# Covering a helical patch on a DUF7079 protein

How do you cover an oily surface that has positive charges along its border? Burying leucines and valines is favorable, but burying an arginine without a partner is costly. That is the problem posed by this helical site on a DUF7079 domain-containing protein from Burkholderiales.

Here is the target: MLSEADVAARLPAWCALSELFVDTEFDDAARDRMADALRATGLPVATLDRILRDEVAPVFHANVFAGNWTGWTDDEVRRLVTAHLARQDGAVARLARPLRPLLHRVRMAGFEDDWNAVKARLAVPG

Here is our starting point, a 94-residue minibinder: MTKEEFVEFLKRRYPDFKEEPEYLEPINAVAYMVKRPKGGLTLFVLTLDDDDNAIRVFIVLFGDPRNQGGDPIKVFEADEITEENLNELLDQYD

Here is the predicted structure of the unmutated complex.
């Protein structure tokens, strides 16, 4: 389980990344806003990739089925992501480790282009 | 249960099932996706022996608030892979 400090450090990244999964158009303005928010976290792009893969997409990709178009509050994001992370300590999660690339691809279906566009913005010094 | 027997089970349980297998060659596994009647998707991942018998079946729910596409909700070992056990689990989510 992450410490309070670890949660505080990651929460801005979790909130920003969750916006990839909101059921609205992800235009250039949205991409710029996300890039600015993620840059402000100070986290390397490789770290943000891992956070998206392991901590955010598992929680929020399901919105493609539910249609949340307003997004999530900070408290909702914190609750949902920390609950997900707690489940990763189980025996089932350990057995499923070799499946992570497949699961990530399924979860990111339809969102890869948007994420790549955000990462391209992060690669350019601000 | 063989891969073919599992596919026939899916065809019986899910009338709209389309057999579009996705192979995971490094771990000798195959995945199938079905649409649930009440919405969402279920992913079945079978790890296979050399004779295409299922060693394990991983079940992952997508579009269900109870799992939200996390790690599998269930892993069946070879001796647990039966139509009765599969139906008992799937009836909870379908």
């Amino acid at each position: 389980m992450l410490s309070e400090a670890d949660v505080a450090a990651r929460l801005p990244a979790w909130c920003a990344l969750s916006e990839l999964f909101v059921d609205t158009e992800f235009d250039d303005a949205a991409r710029d806003r996300m890039a600015d928010a993620l840059r402000a976290t100070g986290l390397p792009v490789a770290t943000l990739d891992r956070i998206l893969r392991d901590e955010v997409a598992p929680v929020f990709h399901a919105n493609v089925f539910a249609g949340n178009w307003t997004g999530w509050t900070d408290d909702e994001v914190r609750r949902l992501v920390t609950a997900h992370l707690a489940r990763q300590d189980g025996a089932v999660a350990r057995l499923a480790r070799p499946l992570r690339p497949l699961l990530h691809r399924v979860r990111m279906a339809g969102f890869e282009d948007d994420w790549n566009a955000v990462k391209a913005r992060l690669a350019v010094p601000g | 249960m063989t891969k073919e027997e599992f596919v026939e089970f899916l065809k019986r349980r899910y009338p709209d099932f389309k057999e579009e297998p996705e192979y995971l060659e490094p771990i000798n596994a195959v995945a199938y996706m079905v649409k649930r009647p009440k919405g969402g998707l279920t992913l079945f991942v079978l790890t296979l022996d050399d004779d295409d018998n299922a060693i394990r079946v991983f079940i992952v729910l997508f579009g269900d608030p109870r799992n939200q596409g996390g790690d599998p909700i269930k892993v069946f070992e070879a001796d647990e892979i039966t139509e009765e056990n599969l139906n008992e689990l799937l009836d909870q989510y379908d």

Every structure here is a model, and every verdict on binding is computed rather than measured. Mutations are always in the binder, and each design is built on and compared with the best so far, which we call the reference.

## The face of the sheet

We begin with A31V and F58Y. A31 grazes target L102, while F58, on strand 4, lies against target L95, A96 and L99. Predicted affinity falls far below that of the reference. No reliable pose emerges. Burying tyrosine's hydroxyl could be costly, though the larger valine may also crowd the interface.

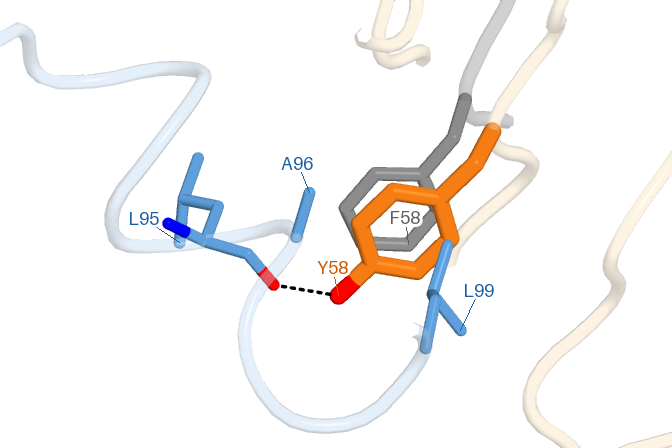
F58Y beside target L95, A96 and L99, with the old side chain gray, the new one orange and target residues blue. Each close-up shows one of several predicted models, with close polar atoms joined by dashes; only those that persist from model to model count as bonds in the text.

Next come R12K and L41R. R12, in helix 1, has no lasting target contact; L41, on strand 3, rests on target F65. The computed verdict is essentially no change. K12 stays clear, and R41 only brushes target F65 and V106, suggesting that close packing here is dispensable.

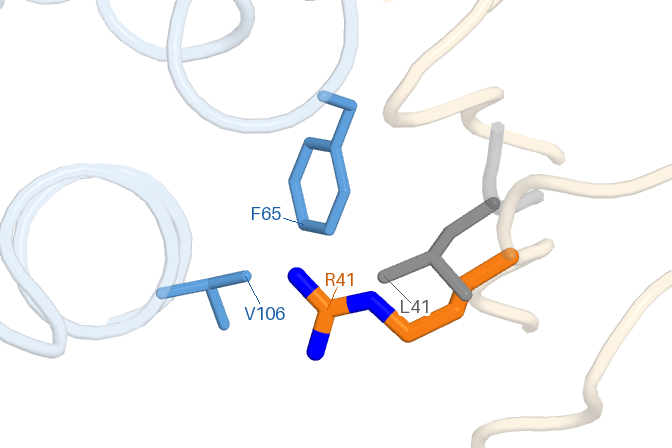
L41R with target F65 and V106.

Now take L43N and R56Q. On neighboring strands, L43 lightly touches target L102 and L103, and R56 skims target L95. Predicted affinity is sharply reduced, and the model cannot settle on a pose. Asparagine seems a poor neighbor for leucines, but we cannot separate its effect from that of Q56.

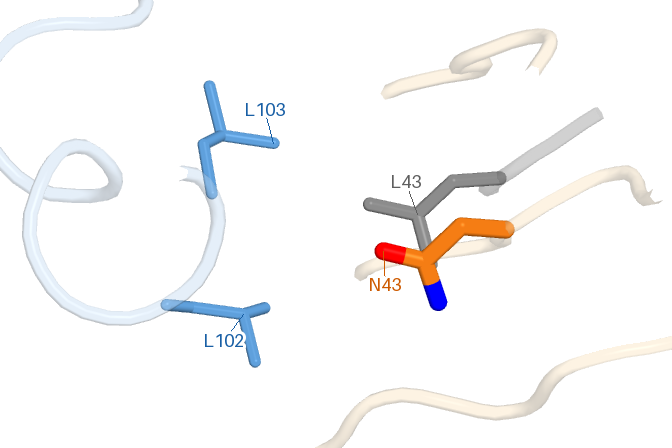
L43N with target L102 and L103.

## The long loop and its neighboring strands

Consider T47V and Q68P. T47, on strand 3, makes no steady contact, while loop residue Q68 grazes target P58, V59, H61 and L80. Introducing the pair increases predicted affinity, so this becomes the reference. V47 remains out of contact, and P68 brushes target P58, V59 and A62. Meanwhile, binder D71 gains salt bridges to target R87 and R107. Proline may stiffen the loop and position that aspartate, though valine could help by favoring the strand.

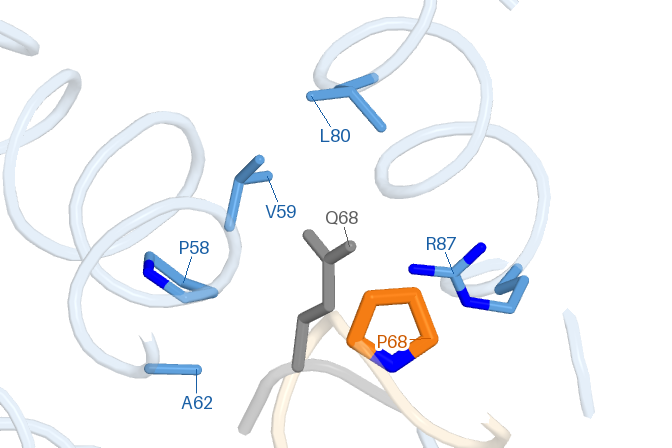
Q68P with target P58, V59, A62, L80 and R87.

L41I and P68I replace the leucine on target F65 and the proline beside target P58, V59 and A62. This variant's modelled binding parallels the reference, which we keep. I41 leaves F65, I68 keeps proline's light contacts, and binder D71 loses its bridge to target R87. Apparently neither proline nor that bridge is essential.

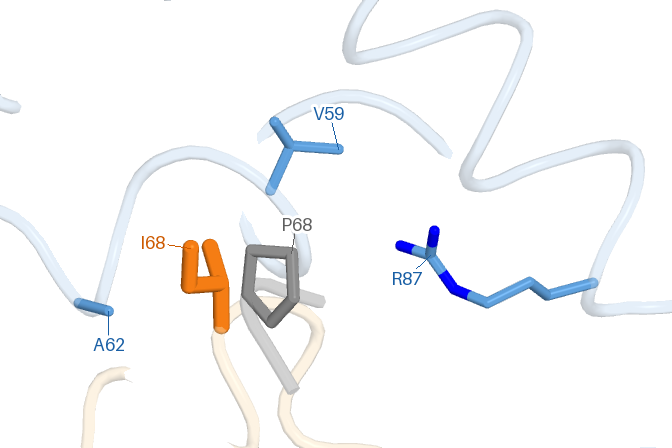
P68I with target V59, A62 and R87.

With E19D and F62I, we change a loop residue lacking steady contact and a strand 4 ring packed against target H61, F65 and V106. Predicted affinity drops below the reference's. D19 makes no contact either, I62 retains only V106, and binder D71 loses its bridge to target R107. Isoleucine's branching near the backbone may fit this spot poorly.

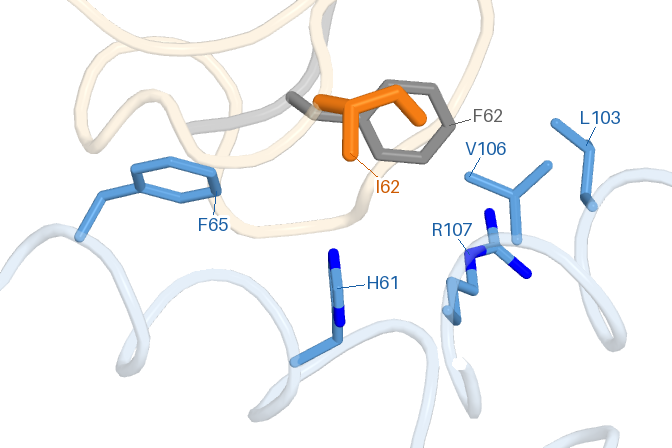
F62I with target H61, F65, L103, V106 and R107.

G63M and D71S both lie in the loop. G63 skims target A62 and F65; D71 pairs with target R87 and R107 and hydrogen-bonds to target Q88. The prediction is a large regression. M63 packs on F65 as binder L41 loses that contact, and S71 merely grazes R107. Losing the negative charge is a plausible cause, as is losing glycine's flexibility.

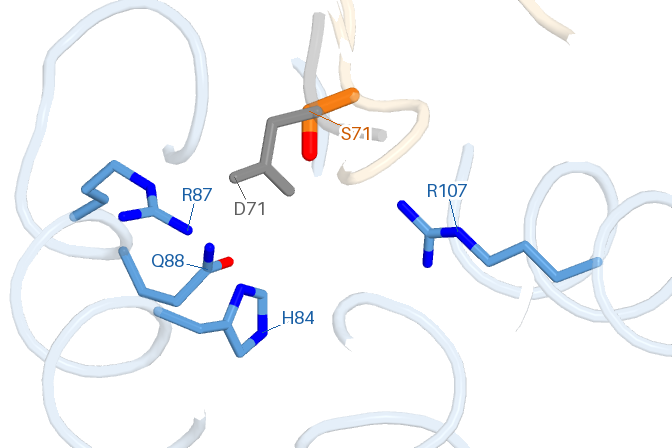
D71S with target H84, R87, Q88 and R107.

Then we try M33I and G69D. M33, on strand 2, covers target V106, and G69 makes a backbone hydrogen bond to target R107. Computed affinity is reduced. D69 keeps that bond, packs and hydrogen-bonds with target H84, and bridges to target R87, but binder D71 loses R87 and I33 leaves V106. The new salt bridge may simply replace an old one while packing suffers.

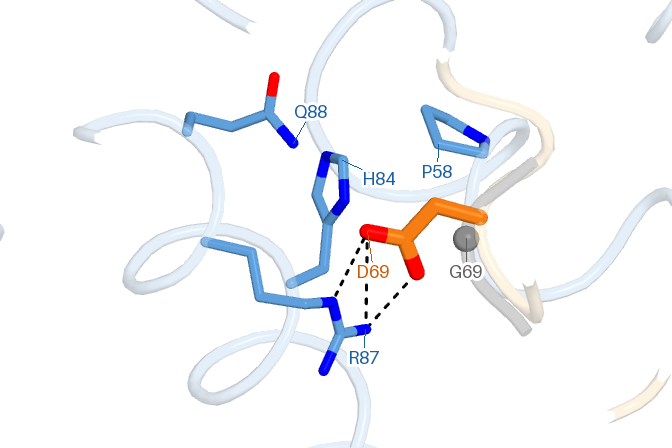
G69D with target P58, H84, R87 and Q88.

## The strands over the target's leucines and valines

L24I and M33F alter the residues resting on target L102 and V106, respectively. They leave predicted affinity about unchanged, and the reference stays. Both contacts survive, while binder P72 shifts from target V92 to L103. These hydrophobic substitutes seem to do the same jobs.

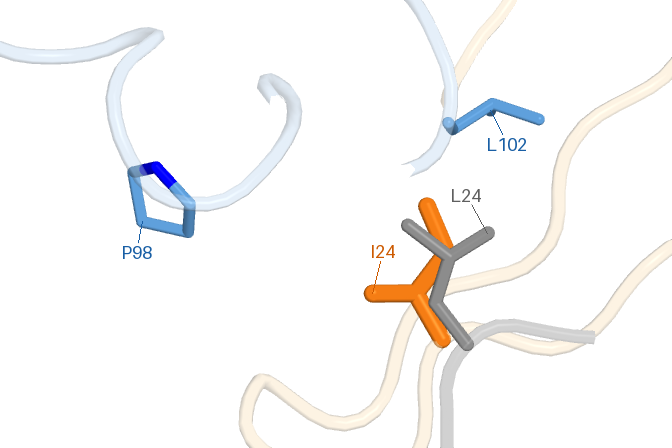
L24I with target P98 and L102.

M33F appears again, with V45E. M33 sits on target V106, and V45, on strand 3, on target L99. Modelled binding badly underperforms the reference, with no dependable pose. Since F33 was tolerated alongside I24, suspicion falls on the glutamate, which would bury a charge against leucine.

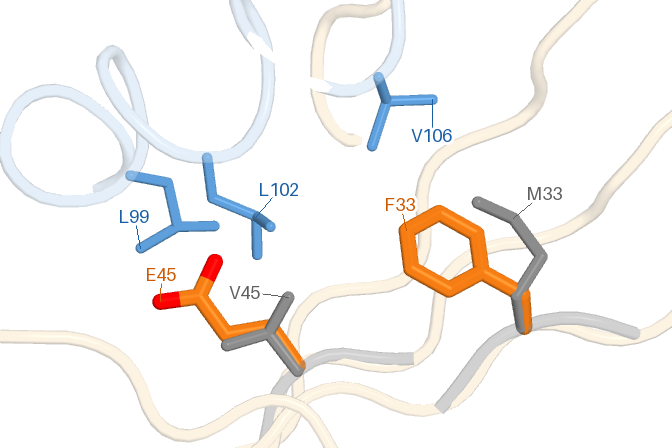
M33F and V45E laid onto the earlier design's pose, with target L99, L102 and V106.

What about M33D and F58R? These replace the methionine on target V106 and the ring on target L95, A96 and L99. Predicted affinity stands far below the reference's, again without a trustworthy pose. Both put charge against nonpolar surface, and either could be responsible.

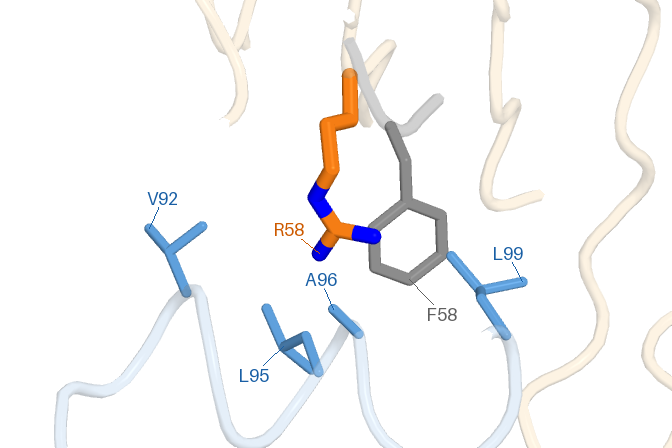
F58R with target V92, L95, A96 and L99.

## Around the arginines

Turn to V60M and G69E. V60, on strand 4, contacts target L103, and G69's backbone bonds to target R107. The calculation shows no real change, so we retain the reference. M60 spans target L99 and L103; E69 bridges to target R79 and R87, with a backbone bond to R87. Binder F62 and D71 also gain contacts, but L24 leaves target L102, G70 loses target R107, and D71 loses R87. Gains and losses appear to cancel.

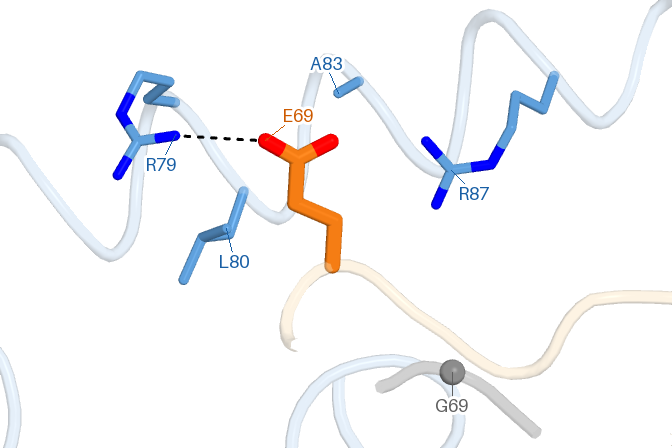
G69E with target R79, L80, A83 and R87, the old binder laid onto the new pose.

G70Q and D71H replace a glycine whose backbone bonds to target R107 and the aspartate that engages target R87, Q88 and R107. Predicted affinity is reduced. Q70 loses contact, while H71 packs on target P58 and H61 and hydrogen-bonds to P58's backbone. Binder G69 releases R107, and I73 replaces P72 on target V92 and A96. The rearrangement probably cannot repay the lost arginine interactions.

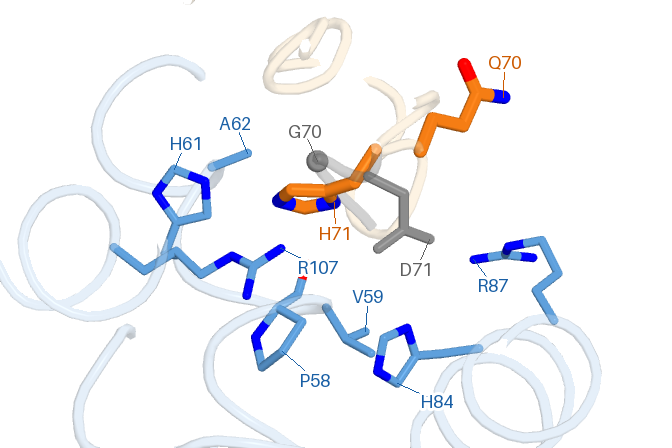
D71H and G70Q with target P58, V59, H61, A62, H84, R87 and R107.

Now E22D and F62L. E22, on strand 1, packs on target L102 and pairs with target R105; F62 lies against target H61, F65 and V106. Introducing these leaves computed affinity much the same, and neither is kept. D22 preserves the salt bridge, and L62 holds F65. Binder Y23 and A31 gain contacts as L43, V60 and G69 lose some. Leucine may suit position 62 better than isoleucine, although their accompanying mutations differ.

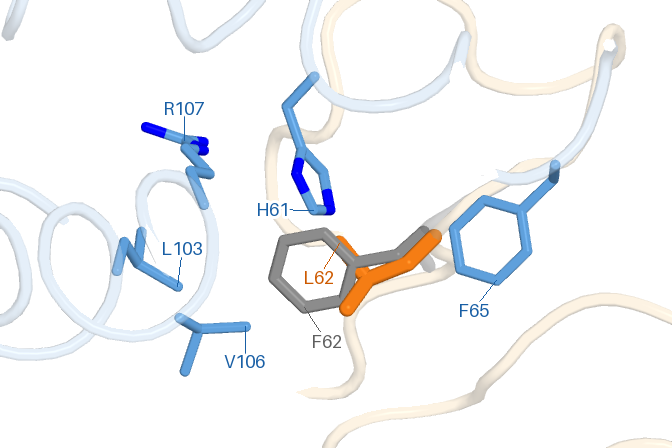
F62L with target H61, F65, L103, V106 and R107.

E22L and G40F change that same glutamate, on target L102 and R105, and a strand 3 glycine grazing target F65. This variant is predicted to underperform the reference. L22 only brushes target L102, R105 and V106, F40 finds no steady partner, and packing shifts across the sheet. Given that aspartate was tolerated, the missing salt bridge is a reasonable suspect, though F40 may contribute.

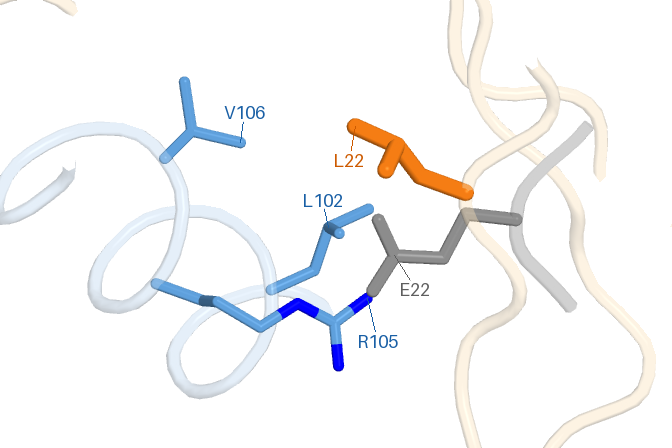
E22L with target L102, R105 and V106.

## The helix and the edges of the site

K3A and R12K both sit in helix 1, where neither original residue steadily touches the target. Predicted affinity rises far above that of the reference, and this design takes its place. The new residues make no steady contact either. Elsewhere, binder F62 adds target L103 and R107, G69's backbone switches from R107 to target R87, G70 releases R107, and D71 releases R87. These contacts do not explain so large a gain. R12K changed little alongside L41R, which hints at K3A without isolating it.

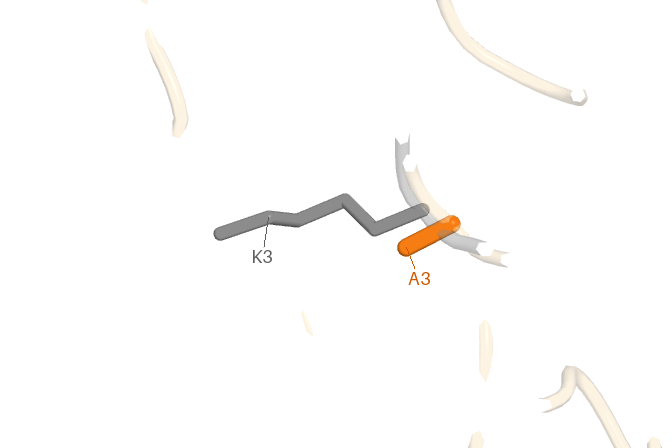
K3A, with no target residue close enough to be drawn.

We also test G40P and D71H. G40 skims target F65, while D71 now packs and hydrogen-bonds with target H61 and bridges to target R107. The computed result is a large regression. P40 still grazes F65, but H71 barely reaches target Q88 and R107. Binder F62 loses target L103 and R107, and I73 loses target A96. Removing the charge may again be costly, and proline could distort the strand.

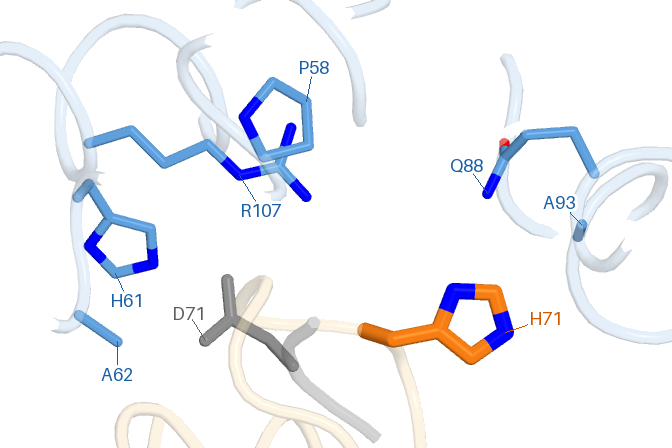
D71H with target P58, H61, A62, Q88, A93 and R107.

## What this target asks for

The best design carries K3A, R12K, T47V and Q68P. Its interface is confidently modelled, and its predicted binding is far better than at the start.

Its sequence is: MTAEEFVEFLKKRYPDFKEEPEYLEPINAVAYMVKRPKGGLTLFVLVLDDDDNAIRVFIVLFGDPRNPGGDPIKVFEADEITEENLNELLDQYD

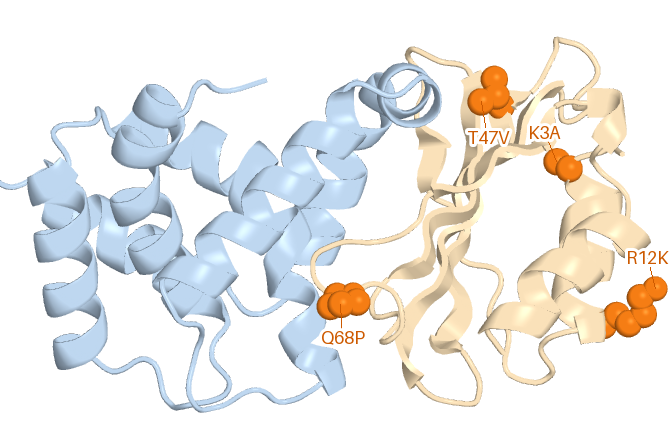
The final complex, with the target pale blue, the binder pale orange and side chains that differ from the start as orange spheres.

The predictions favor a hydrophobic sheet face. Binder F58 covers target L95, A96 and L99; V45 meets L99; L24 and L43 meet L102; V60 meets L103; and M33 meets V106. Binder F62 spans target H61, L103, V106 and R107, while I27, I73 and V75 extend the packing to target P98, V92 and A96. Some nonpolar substitutes are tolerated, including I24, F33, M60 and L62, and position 41 is permissive.

At the border, the predictions favor acids: glutamate or aspartate at binder position 22 for target R105, and aspartate at 71 for target R107. Extra acids at 69 bring no net predicted gain in the pairs tested.

Remembering that every mutation came with a partner, the models advise against removing those acids, adding charge or polarity at binder positions 33, 43, 45 and 58, and placing isoleucine at 33 or 62. They also favor exploring beyond the interface, since the design with the largest predicted gain changes no residue that steadily touches the target.